Reading a Minibinder Interface on a Phage Terminase Small Subunit

The target is the small subunit of a P27 family phage terminase from Porphyromonas. In phages, such subunits help the packaging machinery recognise viral DNA.

Target sequence: MARRTNSKETQTNSKQAQATSKARSTSKRASSAKSAEAPQEDKAKKKFEEIKEVLTELKLYSELYDSLIMSCAQMIYLRDEAFKSMQEKGVTVEEHTSAGDTRLKINPAFNAYRDTTKELRGALNDLAMNVRASMAPTEDQLDSLTDKLDNITQ

Starting binder, a 64-residue minibinder: QRLSDDEPITLEELKEMLALIKGEEVEEPFNDYFKEFAHFFNKGDIKRIEKQIKILEKKQEEEQ

Folding the sequences together gives this model.
């Protein structure tokens, strides 16, 4: 039933690194990006600090995790921005051709939300596996980490 | 397969969306993705989908 779709989506997660490269290819945006209102970097940084604080409280923090923590934080931010777009515009958008026809398209935020949600799930798993491998946490510490990270990603 | 956001939604995809939003069973879905996110479709989306289905079905019949 969904075997082809599920396997293709799993394969495309590694190919969906374009969300990371898309965020990195902002050189043209930087030259004219005053309209960005600078708060988007602040929002990702806030989530970074929340995750870092959870790890610190549990005695599981290492600065070696900072890039993974930032990846999680950036995915939370991007997912939340996609969600806001869907709240404002809906999941479908009408397009009117010059011939007067109406077409219905998916709001690009729909795919962005799906992609960033999957990427976030992967990044959180990567973080947890790195913590497990390098900090040898107890089961109680891992359970606490999972619960606290779930609260942050809501 | 990932749903394209650059191309119009097809008639078959619109019908699948509507069925999933209504909670109906879809035996061979084109995209399981819609089931996971069916709750994001608001009333405006539903109206647009129903309207577009009628438009596309009429065109399909006329082109036969």
């Amino acid at each position: 039933m969904a075997r082809r779709t599920n396997s293709k989506e799993t394969q495309t997660n590694s190919k969906q690194a374009q969300a990371t490269s898309k965020a990195r290819s902002t050189s043209k945006r930087a030259s004219s990006a005053k309209s960005a209102e600078a708060p988007q970097e602040d929002k990702a940084k806030k989530k970074f600090e929340e995750i870092k604080e959870v790890l610190t409280e549990l005695k599981l923090y290492s600065e070696l995790y900072d890039s993974l923590i930032m990846s999680c934080a950036q995915m939370i931010y991007l997912r939340d921005e996609a969600f806001k777009s869907m709240q404002e515009k809906g999941v479908t958008v009408e397009e009117h051709t010059s011939a007067g026809d109406t077409r219905l398209k998916i709001n690009p935020a729909f795919n962005a939300y799906r992609d960033t949600t999957k990427e976030l799930r992967g990044a959180l798993n990567d973080l947890a596996m790195n913590v497990r491998a390098s900090m040898a946490p107890t089961e109680d510490q891992l359970d606490s980490l999972t619960d606290k990270l779930d609260n942050i990603t809501q | 397969q990932r749903l394209s956001d650059d191309e119009p939604i097809t008639l078959e995809e619109l019908k699948e969306m509507l069925a999933l939003i209504k909670g109906e069973e879809v035996e061979e879905p084109f995209n399981d993705y819609f089931k996971e996110f069916a709750h994001f479709f608001n009333k405006g989306d539903i109206k647009r989908i129903e309207k577009q289905i009628k438009i596309l079905e009429k065109k399909q019949e006329e082109e036969q």

The site on the target joins a helical patch (Phe83, Met86, Phe110, Tyr113, Arg114) to strands that include Thr92, Glu94 and Asp101 to Ile106, with a loop at Gly90 and Val91. In the starting design, the binder's N-terminal loop, residues 2 to 9, runs along target residues 103 to 115. Its helix 2 presents Tyr33, Phe37 and Phe40 to the helical patch, and its helix 3 brings Asp45, Arg48 and Gln52 to the strands. The structures are computed models, and computation, not experiment, also judges whether each change strengthens, weakens or preserves binding. Each candidate is compared with the incumbent, the best design so far.

What happens when the starting design takes two changes, F37Y on helix 2 and Q60E on helix 3? This candidate comes out ahead in the prediction and becomes the incumbent, with both changes carried forward. Binder residue 37 lies against the target's Phe110, Tyr113 and Arg114 before and after, while residue 60 meets nothing on the target in either form. Tyrosine keeps the aromatic ring and adds a polar hydroxyl, which may suit this mixed surface, but the contacts do not show which change helps.

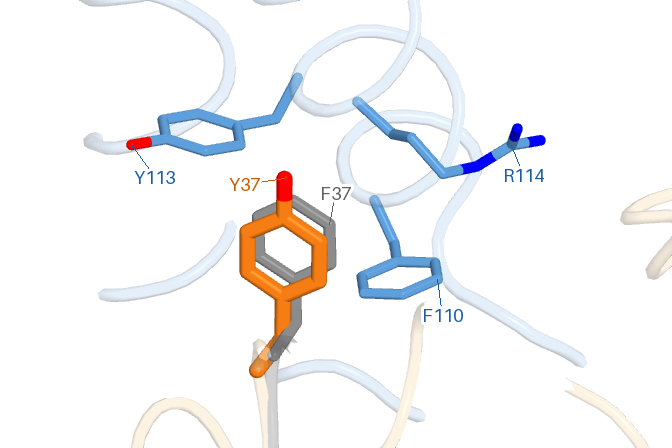
The F37Y change, with the old side chain in gray, the new one in orange and the target's Phe110, Tyr113 and Arg114 in blue. Dashes in these pictures mark polar contacts in a single prediction; the description keeps to bonds found in a majority of the models.

How does the incumbent respond to L3W and S4L in the N-terminal loop, F41V in the loop after helix 2, and D45N on helix 3? The candidate comes out far behind in the prediction, so the incumbent stays. Trp3 keeps its backbone hydrogen bond to the target's Asn111 and also reaches Ile106 and Phe110, and Val41 still meets Val91. Asp45 had hydrogen bonds to the backbone of the target's Val91 and Thr92 and to Thr92 itself; Asn45 keeps only the one to Val91. Losing the negative charge may weaken this anchor, though four changes share the result.

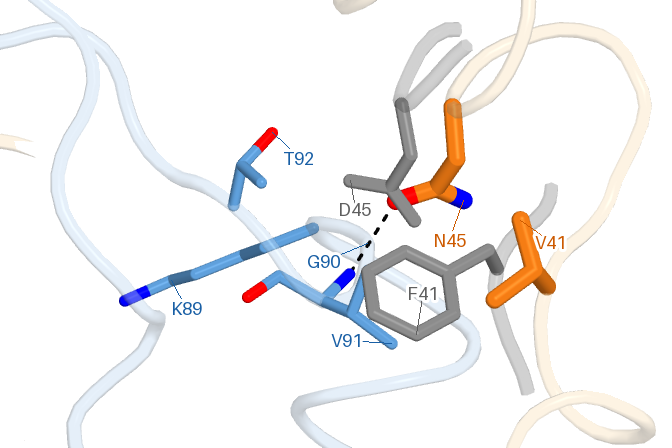
The D45N and F41V changes beside the target's Lys89, Gly90, Val91 and Thr92.

Does it matter if the binder's loop takes D5S and helix 3 takes E61A? The pair is predicted to be neutral, and the incumbent is kept. Asp5 touches the target's Ile106 and Pro108 and hydrogen-bonds to Asn111, whereas Ser5 touches only Pro108. Residue 61 has no target contact either way, yet Lys59 nearby loses its salt bridge with the target's Asp101. These lost contacts may count for little in the prediction.

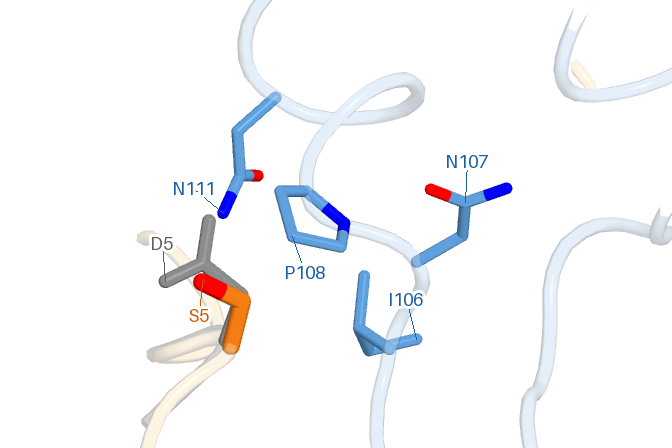
The D5S change beside the target's Ile106, Asn107, Pro108 and Asn111.

What follows from L3Q in the loop, F34M on helix 2, and D45T and K51R on helix 3? This candidate comes out behind, and none of its changes is kept. Gln3 loses the backbone hydrogen bond to the target's Asn111, and Met34 keeps Phe110 but not Ile106. Thr45 loses Asp45's hydrogen bonds and only grazes Gly90 and Thr92. Arg51 gains a salt bridge with the target's Glu94. A short, uncharged threonine may be a poor stand-in for Asp45, but the combined test cannot isolate that cost.

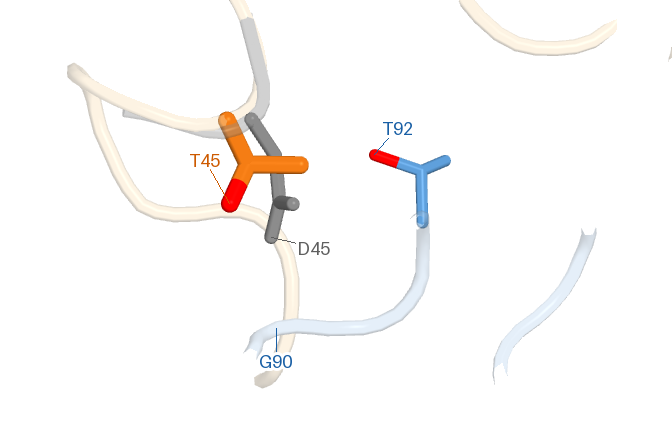
The D45T change beside the target's Gly90 and Thr92, with the old binder laid onto the new pose.

Now L3Q returns, joined by Y37W on helix 2, F41M in the following loop and D45E on helix 3: where does the candidate land? It is predicted to be strongly deleterious, leaving the incumbent in place. Trp37 keeps the target's Phe110 and gains Val91 but gives up Tyr113 and Arg114. Gln3 again lacks the bond to Asn111, while Met41 still meets Val91. Glu45 keeps its hydrogen bonds to the backbone of Val91 and Thr92 but loses the one to Thr92 itself. The larger tryptophan may suit position 37 less well than tyrosine, though it is not tested alone.

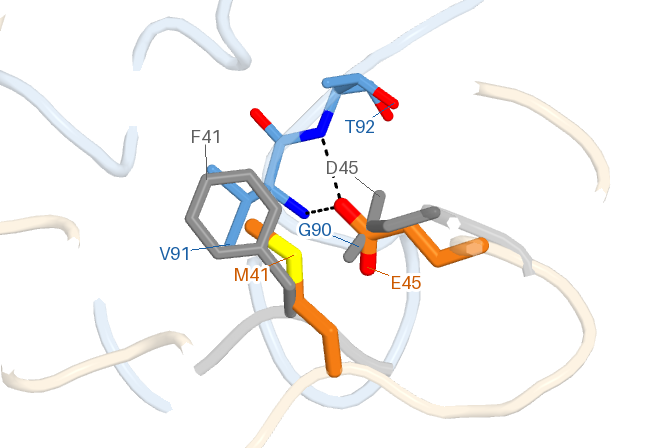
The D45E and F41M changes beside the target's Gly90, Val91 and Thr92.

Can the incumbent absorb S4Q in the loop, Y33D on helix 2, and R48H and K59M on helix 3? In the prediction it comes out far behind, and the changes are dropped. Before them, Tyr33 covers the target's Phe110 and Arg114, Arg48 hydrogen-bonds to Thr92 and to the backbone of Lys89 and Thr92, and Lys59 pairs with Asp101; Ser4 makes only slight contact. Afterwards the model is too uncertain to read any contacts, so the cause cannot be assigned to one position.

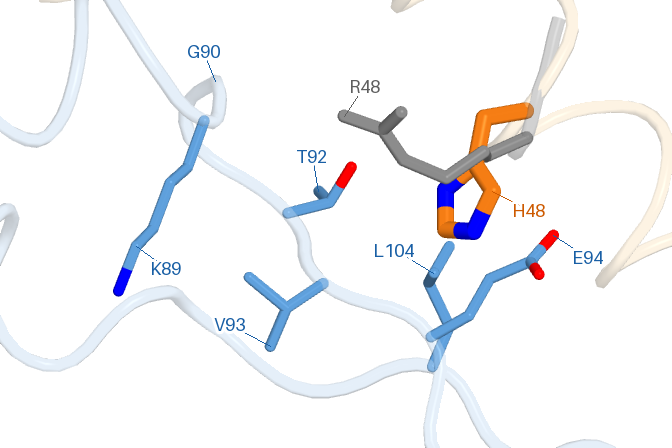
The R48H change, laid onto the earlier design's pose, beside the target's Lys89, Gly90, Thr92, Val93, Glu94 and Leu104.

What if D5Y and I9V alter the loop while D45F and R48H alter helix 3? The candidate falls far behind the incumbent in the prediction, and the incumbent remains. Once more the binder's placement is too uncertain for its new contacts to be trusted. In the incumbent, Ile9 exchanges backbone hydrogen bonds with the target's Leu104 and covers Leu104, Lys105 and Ile106, while Asp45 and Arg48 both bond around Thr92. Phenylalanine's nonpolar side chain cannot replace Asp45's hydrogen bonds, a plausible part of the loss.

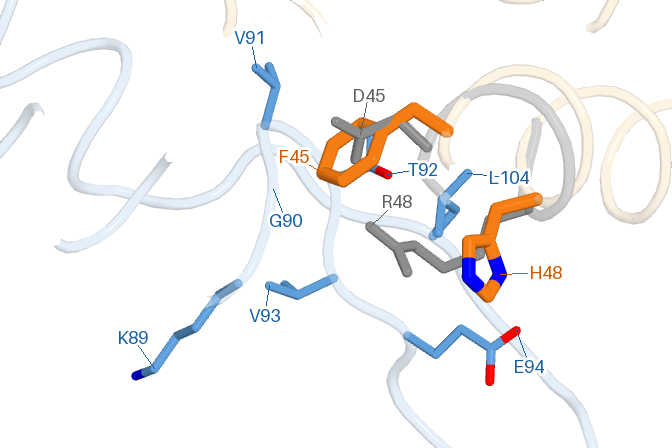
The R48H and D45F changes, laid onto the earlier design's pose, beside target residues including Lys89, Val91, Thr92, Glu94 and Leu104.

How do P8T and I9A in the loop, with Y33R and F40L on helix 2, compare with the incumbent? Together they are predicted to be neutral, so nothing is carried forward. Thr8 keeps the target's Arg103 and adds a hydrogen bond to Lys105. Ala9 retains the backbone pairing with Leu104 but loses the side-chain contacts, and Arg33 makes only light ones. Leu40 still covers Phe83, Met86 and Tyr113 and adds Phe110. Its hydrophobic contacts may help offset losses elsewhere.

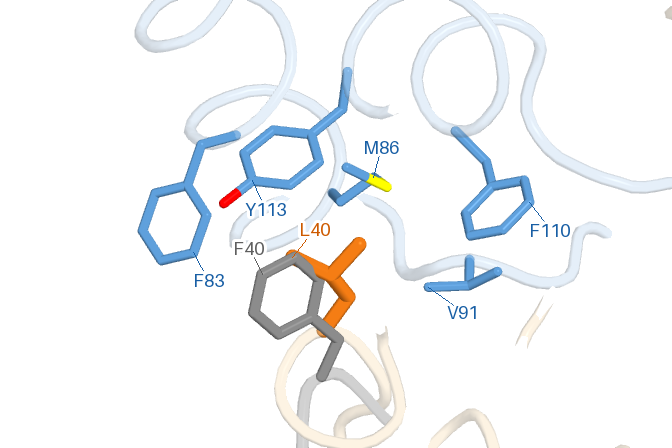
The F40L change beside the target's Phe83, Met86, Val91, Phe110 and Tyr113.

And if I9W enters the loop, Y33Q and Y37M enter helix 2, and R48N enters helix 3? The result is far behind in the prediction; the incumbent holds. Trp9 reaches the target's Thr92, Leu104 and Ile106 but loses the backbone pairing with Leu104. Gln33 only skims Phe110 and Arg114, and Met37 keeps Phe110 alone. Asn48 retains Thr92 and Leu104 but loses the bonds to the backbone of Lys89 and Thr92. Losing two aromatic rings from helix 2 may hurt on this aromatic patch, though the other changes may contribute.

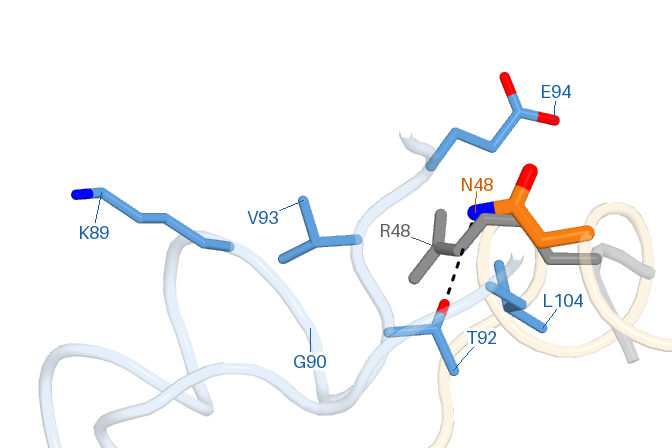
The R48N change beside the target's Lys89, Gly90, Thr92, Val93, Glu94 and Leu104.

What do D32E, F34V and F40L on helix 2 do alongside K51R on helix 3? They come out ahead in the prediction, and all four join the incumbent. Residue 32 has no target contact, and Val34 gives up Phe34's contacts with the target's Ile106 and Phe110. Leu40 covers Phe83, Met86, Phe110 and Tyr113, while Arg51 forms a salt bridge with Glu94. Glu36 also gains one with Arg121, and Phe41 reaches Phe110. The added hydrophobic and charged contacts may outweigh those lost, but no single change earns the credit.

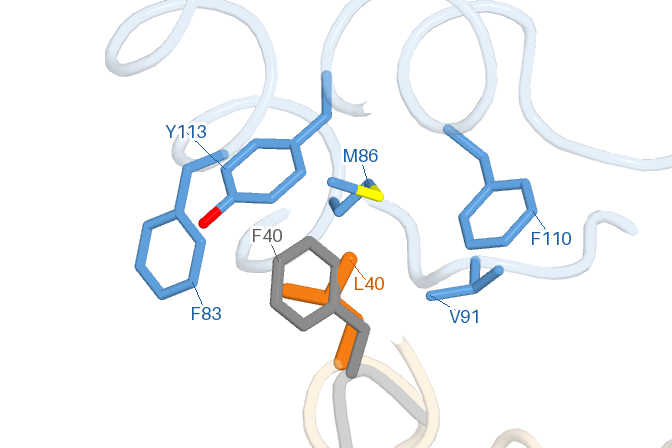
The F40L change beside the target's Phe83, Met86, Val91, Phe110 and Tyr113, with the old binder laid onto the new pose.

With the incumbent now carrying Leu40, what do R2K and S4L in the loop and Y33W and L40W on helix 2 bring? The candidate comes out behind, and the incumbent is unchanged. Lys2 loses the target's Asn111 and the salt bridge with Asp115. Leu4 gains Phe110, Arg114 and a backbone hydrogen bond to Asn111, and Trp33 swaps Arg114 for Ile106 while keeping Phe110. Trp40 covers the same four residues as Leu40. The whole binder shifts, so the contacts do not single out a cause.

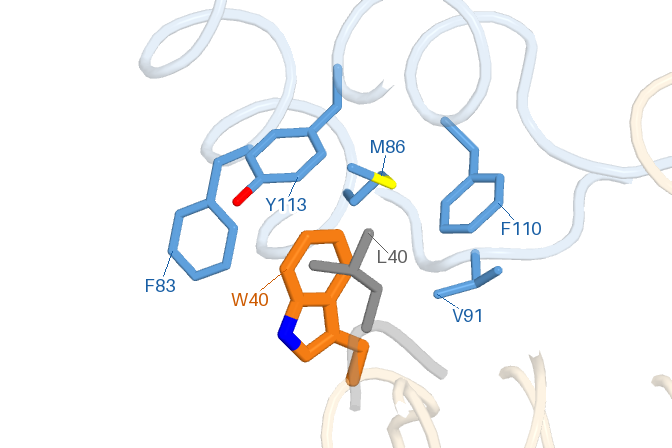
The L40W change beside the target's Phe83, Met86, Val91, Phe110 and Tyr113.

Would D5T in the loop, L14F on helix 1, E36R on helix 2 and I55V on helix 3 serve the incumbent? They are predicted to be strongly deleterious and are not kept. Thr5 gains a backbone hydrogen bond to the target's Lys105, and Phe14 settles against Leu104, but Ile9 loses its pairing with Leu104. Arg36 loses Glu36's salt bridge with Arg121, and Val55 loses a slight touch on Thr102. Placing positive charge near Arg121 may be unfavorable, though it cannot be separated from the other changes.

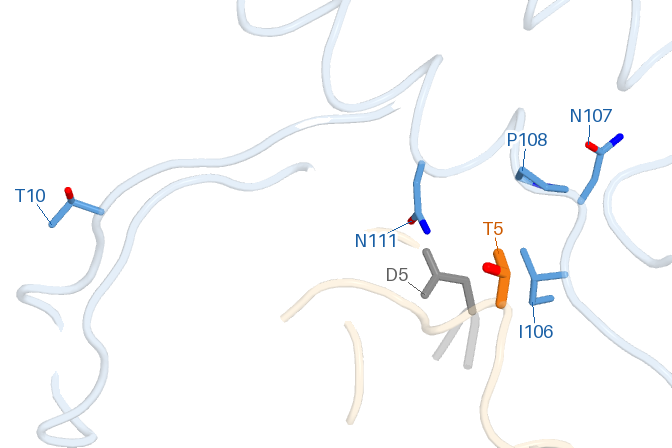
The D5T change beside the target's Thr10, Ile106, Asn107, Pro108 and Asn111.

What becomes of the incumbent with E7Y and I9L in the loop and H39F and L40E on helix 2? It drops far behind in the prediction, so the changes are discarded. Tyr7 still only brushes the target's Lys105, Leu9 keeps the backbone pairing with Leu104, and Phe39 loses a slight contact with Tyr113. Glu40 retains Phe83 but loses Met86, Phe110 and Tyr113. A charged side chain probably suits this largely hydrophobic patch poorly.

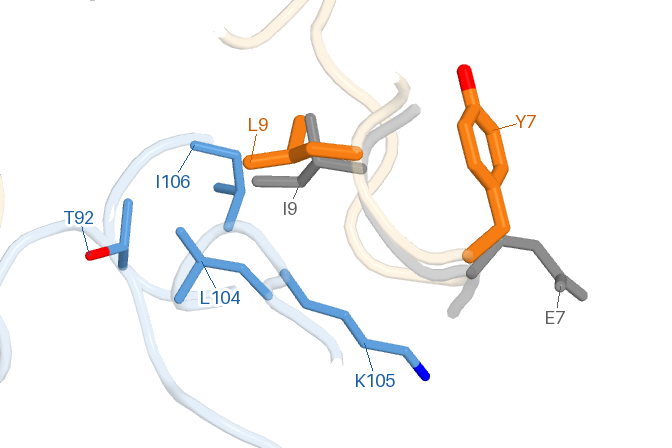
The I9L and E7Y changes beside the target's Thr92, Leu104, Lys105 and Ile106.

How does the incumbent compare with a version bearing D5P and D6E in the loop and R48Y and R51S on helix 3? The prediction calls the set neutral, and the incumbent stays. Pro5 touches the target's Ile106 as well as Pro108, and Glu6 preserves the backbone hydrogen bond to Lys105. Tyr48 loses the bonds around Thr92 but gains one to Glu94, while Ser51 loses its salt bridge there. Asp45 also loses contacts at Gly90 and Thr92. New contacts from Leu14 and His39 may offset some losses.

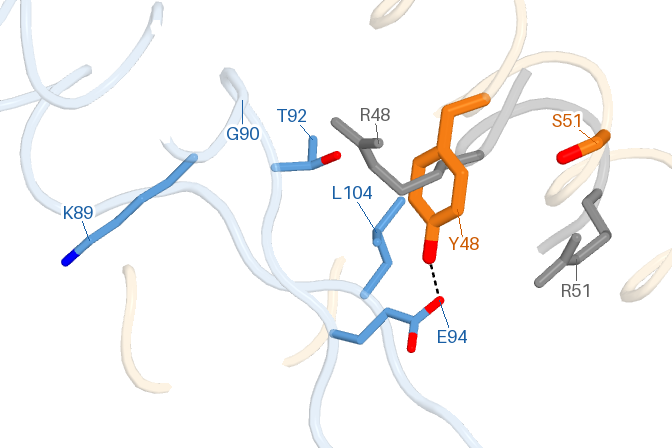
The R48Y and R51S changes beside the target's Lys89, Gly90, Thr92, Glu94 and Leu104.

Where does the pair D5E in the N-terminal loop and F41Y in the loop after helix 2 leave the binder? It comes out behind in the prediction, and the incumbent is retained. Glu5 keeps the target's Pro108 and gains a hydrogen bond to Asn111. Tyr41 still meets Val91 but loses Phe110, although Leu3 now reaches Phe110. The added hydroxyl may make position 41 less suited to its hydrophobic surroundings, but the two changes are not separated.

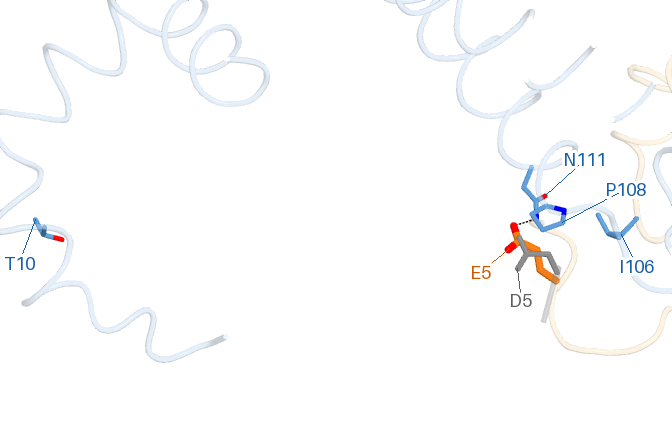
The D5E change beside the target's Thr10, Ile106, Pro108 and Asn111.

Are D5A and I9L, both in the N-terminal loop, better or worse than what they replace? Neither: the pair is predicted to be neutral, and the incumbent stands. Ala5 keeps its contact with the target's Pro108. Leu9 keeps the backbone pairing with Leu104 and the contacts with Leu104 and Lys105, losing only Ile106. Leucine is also hydrophobic and similar in size to isoleucine, which may explain the tolerance.

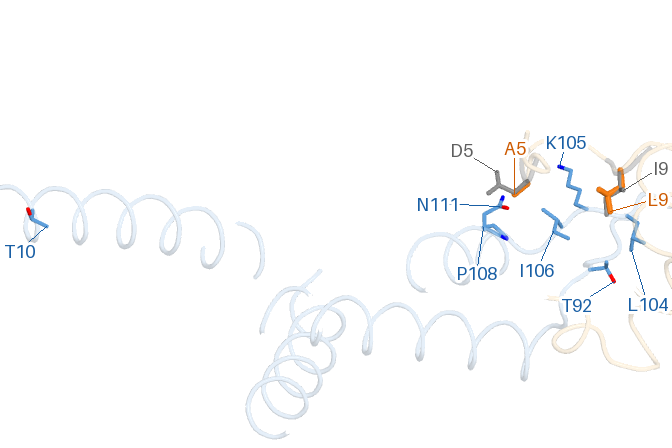
The I9L and D5A changes beside target residues including Leu104, Lys105, Ile106, Pro108 and Asn111.

What is the effect of D5P in the N-terminal loop, N31Y just before helix 2, E36D on that helix and N42S in the loop after it? The candidate comes out ahead in the prediction and becomes the incumbent, keeping all four changes. Pro5 adds the target's Ile106 to its contact with Pro108, and Pro8 now reaches Lys105. Asp36 loses the salt bridge with Arg121, and residues 31 and 42 touch nothing before or after. Asp45 and Arg48 each lose a hydrogen bond to Thr92. Pro5's extra nonpolar contact may help, but the contacts do not fully explain the gain.

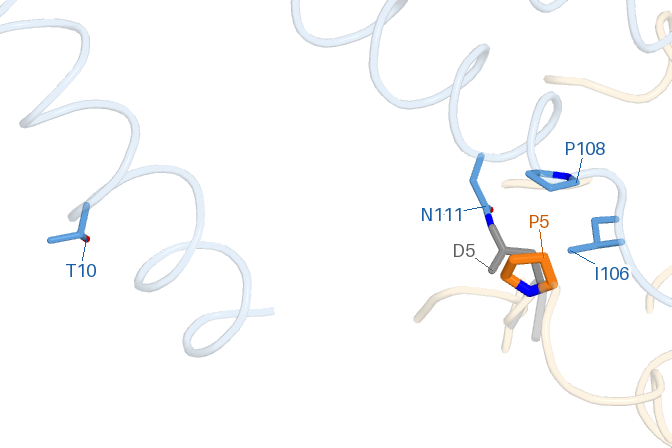
The D5P change beside the target's Thr10, Ile106, Pro108 and Asn111.

Do S4N and I9L in the loop, with E50K and Q52A on helix 3, shift the balance? They are predicted to be neutral, and the incumbent keeps its place. Asn4 touches the target's Ile106 as lightly as Ser4, Leu9 loses only Ile106, and residue 50 remains without contact. Ala52 keeps Leu104 but loses the hydrogen bond to the backbone of Thr102. New contacts from Leu3 and Val34 with Phe110, and a bond from Asp45 to Thr92, may compensate.

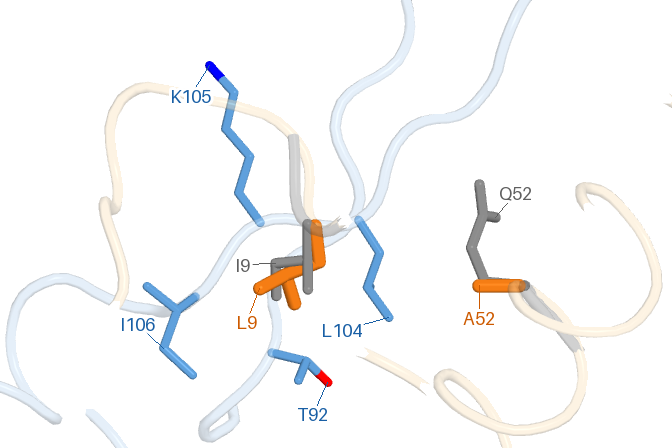
The I9L and Q52A changes beside the target's Thr92, Leu104, Lys105 and Ile106, with the old binder laid onto the new pose.

Finally, what if two binder positions turn acidic, R2E in the loop and Y33E on helix 2? The prediction is neutral, so the incumbent is unchanged. Arg2's salt bridge with the target's Asp115 gives way to one between Glu2 and Arg114. Glu33 loses Phe110 but keeps Arg114 and adds a salt bridge with Lys118, while the binder's Tyr31 moves onto Phe110. The new charge pairs may balance what is lost.

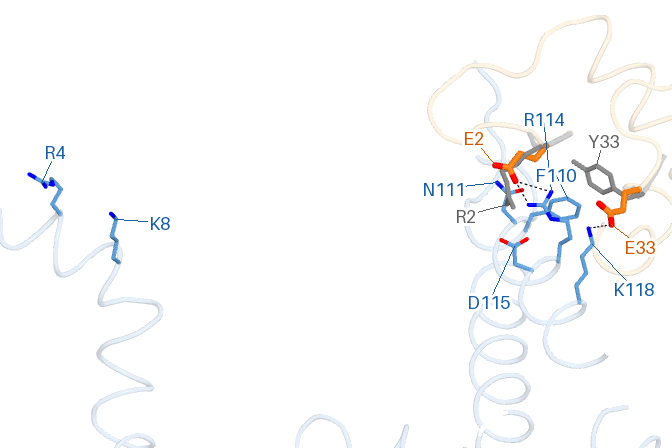
The R2E and Y33E changes beside the target's Arg4, Lys8, Phe110, Asn111, Arg114, Asp115 and Lys118.

The overall best is therefore the incumbent set by D5P, N31Y, E36D and N42S, on top of F37Y, Q60E, D32E, F34V, F40L and K51R. It is predicted to be far ahead of the starting design.

Final binder sequence: QRLSPDEPITLEELKEMLALIKGEEVEEPFYEYVKDYAHLFSKGDIKRIERQIKILEKKEEEEQ

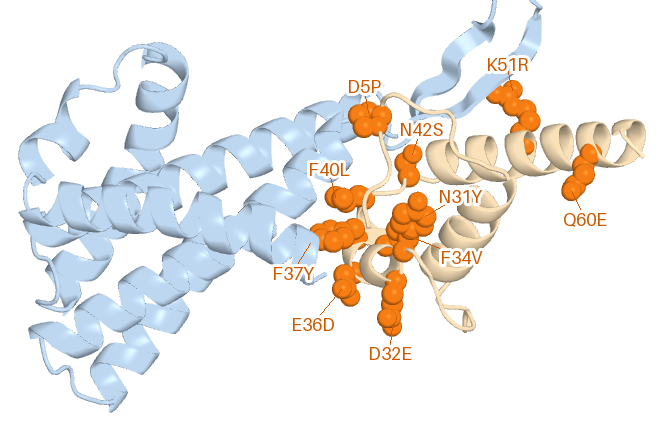
The whole final complex, with the target in pale blue, the binder in pale orange and the side chains that differ from the start as orange spheres.

What does this target want from a binder? The predictions favor a hydrophobic side chain at binder position 40, against the target's Phe83, Met86, Phe110 and Tyr113. Leucine appears in a neutral and a winning set; avoid glutamate there. Position 37 favors tyrosine over phenylalanine, tentatively, while tryptophan and methionine appear only in sets that fall far behind. At 41, keep phenylalanine near Val91 and Phe110, since valine, methionine and tyrosine all occur in losing sets.

On helix 3, keep aspartate at 45 for the backbone of Val91 and Thr92: asparagine, threonine, glutamate and phenylalanine all sit in losing combinations. Arginine at 48 is a sound default, although tyrosine is tolerated in one set. Arginine at 51 can pair with Glu94, but its loss can be offset.

In the N-terminal loop, position 9 favors a modest hydrophobic residue that preserves the backbone pairing with Leu104; leucine is tolerated in two sets, and tryptophan is best avoided. Keep leucine at 3, with its backbone bond to Asn111, because the alternatives appear only in losing sets. Position 5 is more permissive, with proline in the final design. Positions 2 and 33 can accept acidic residues together, so their chemistry is less fixed. Most of these changes were tested in combination, so each preference remains provisional.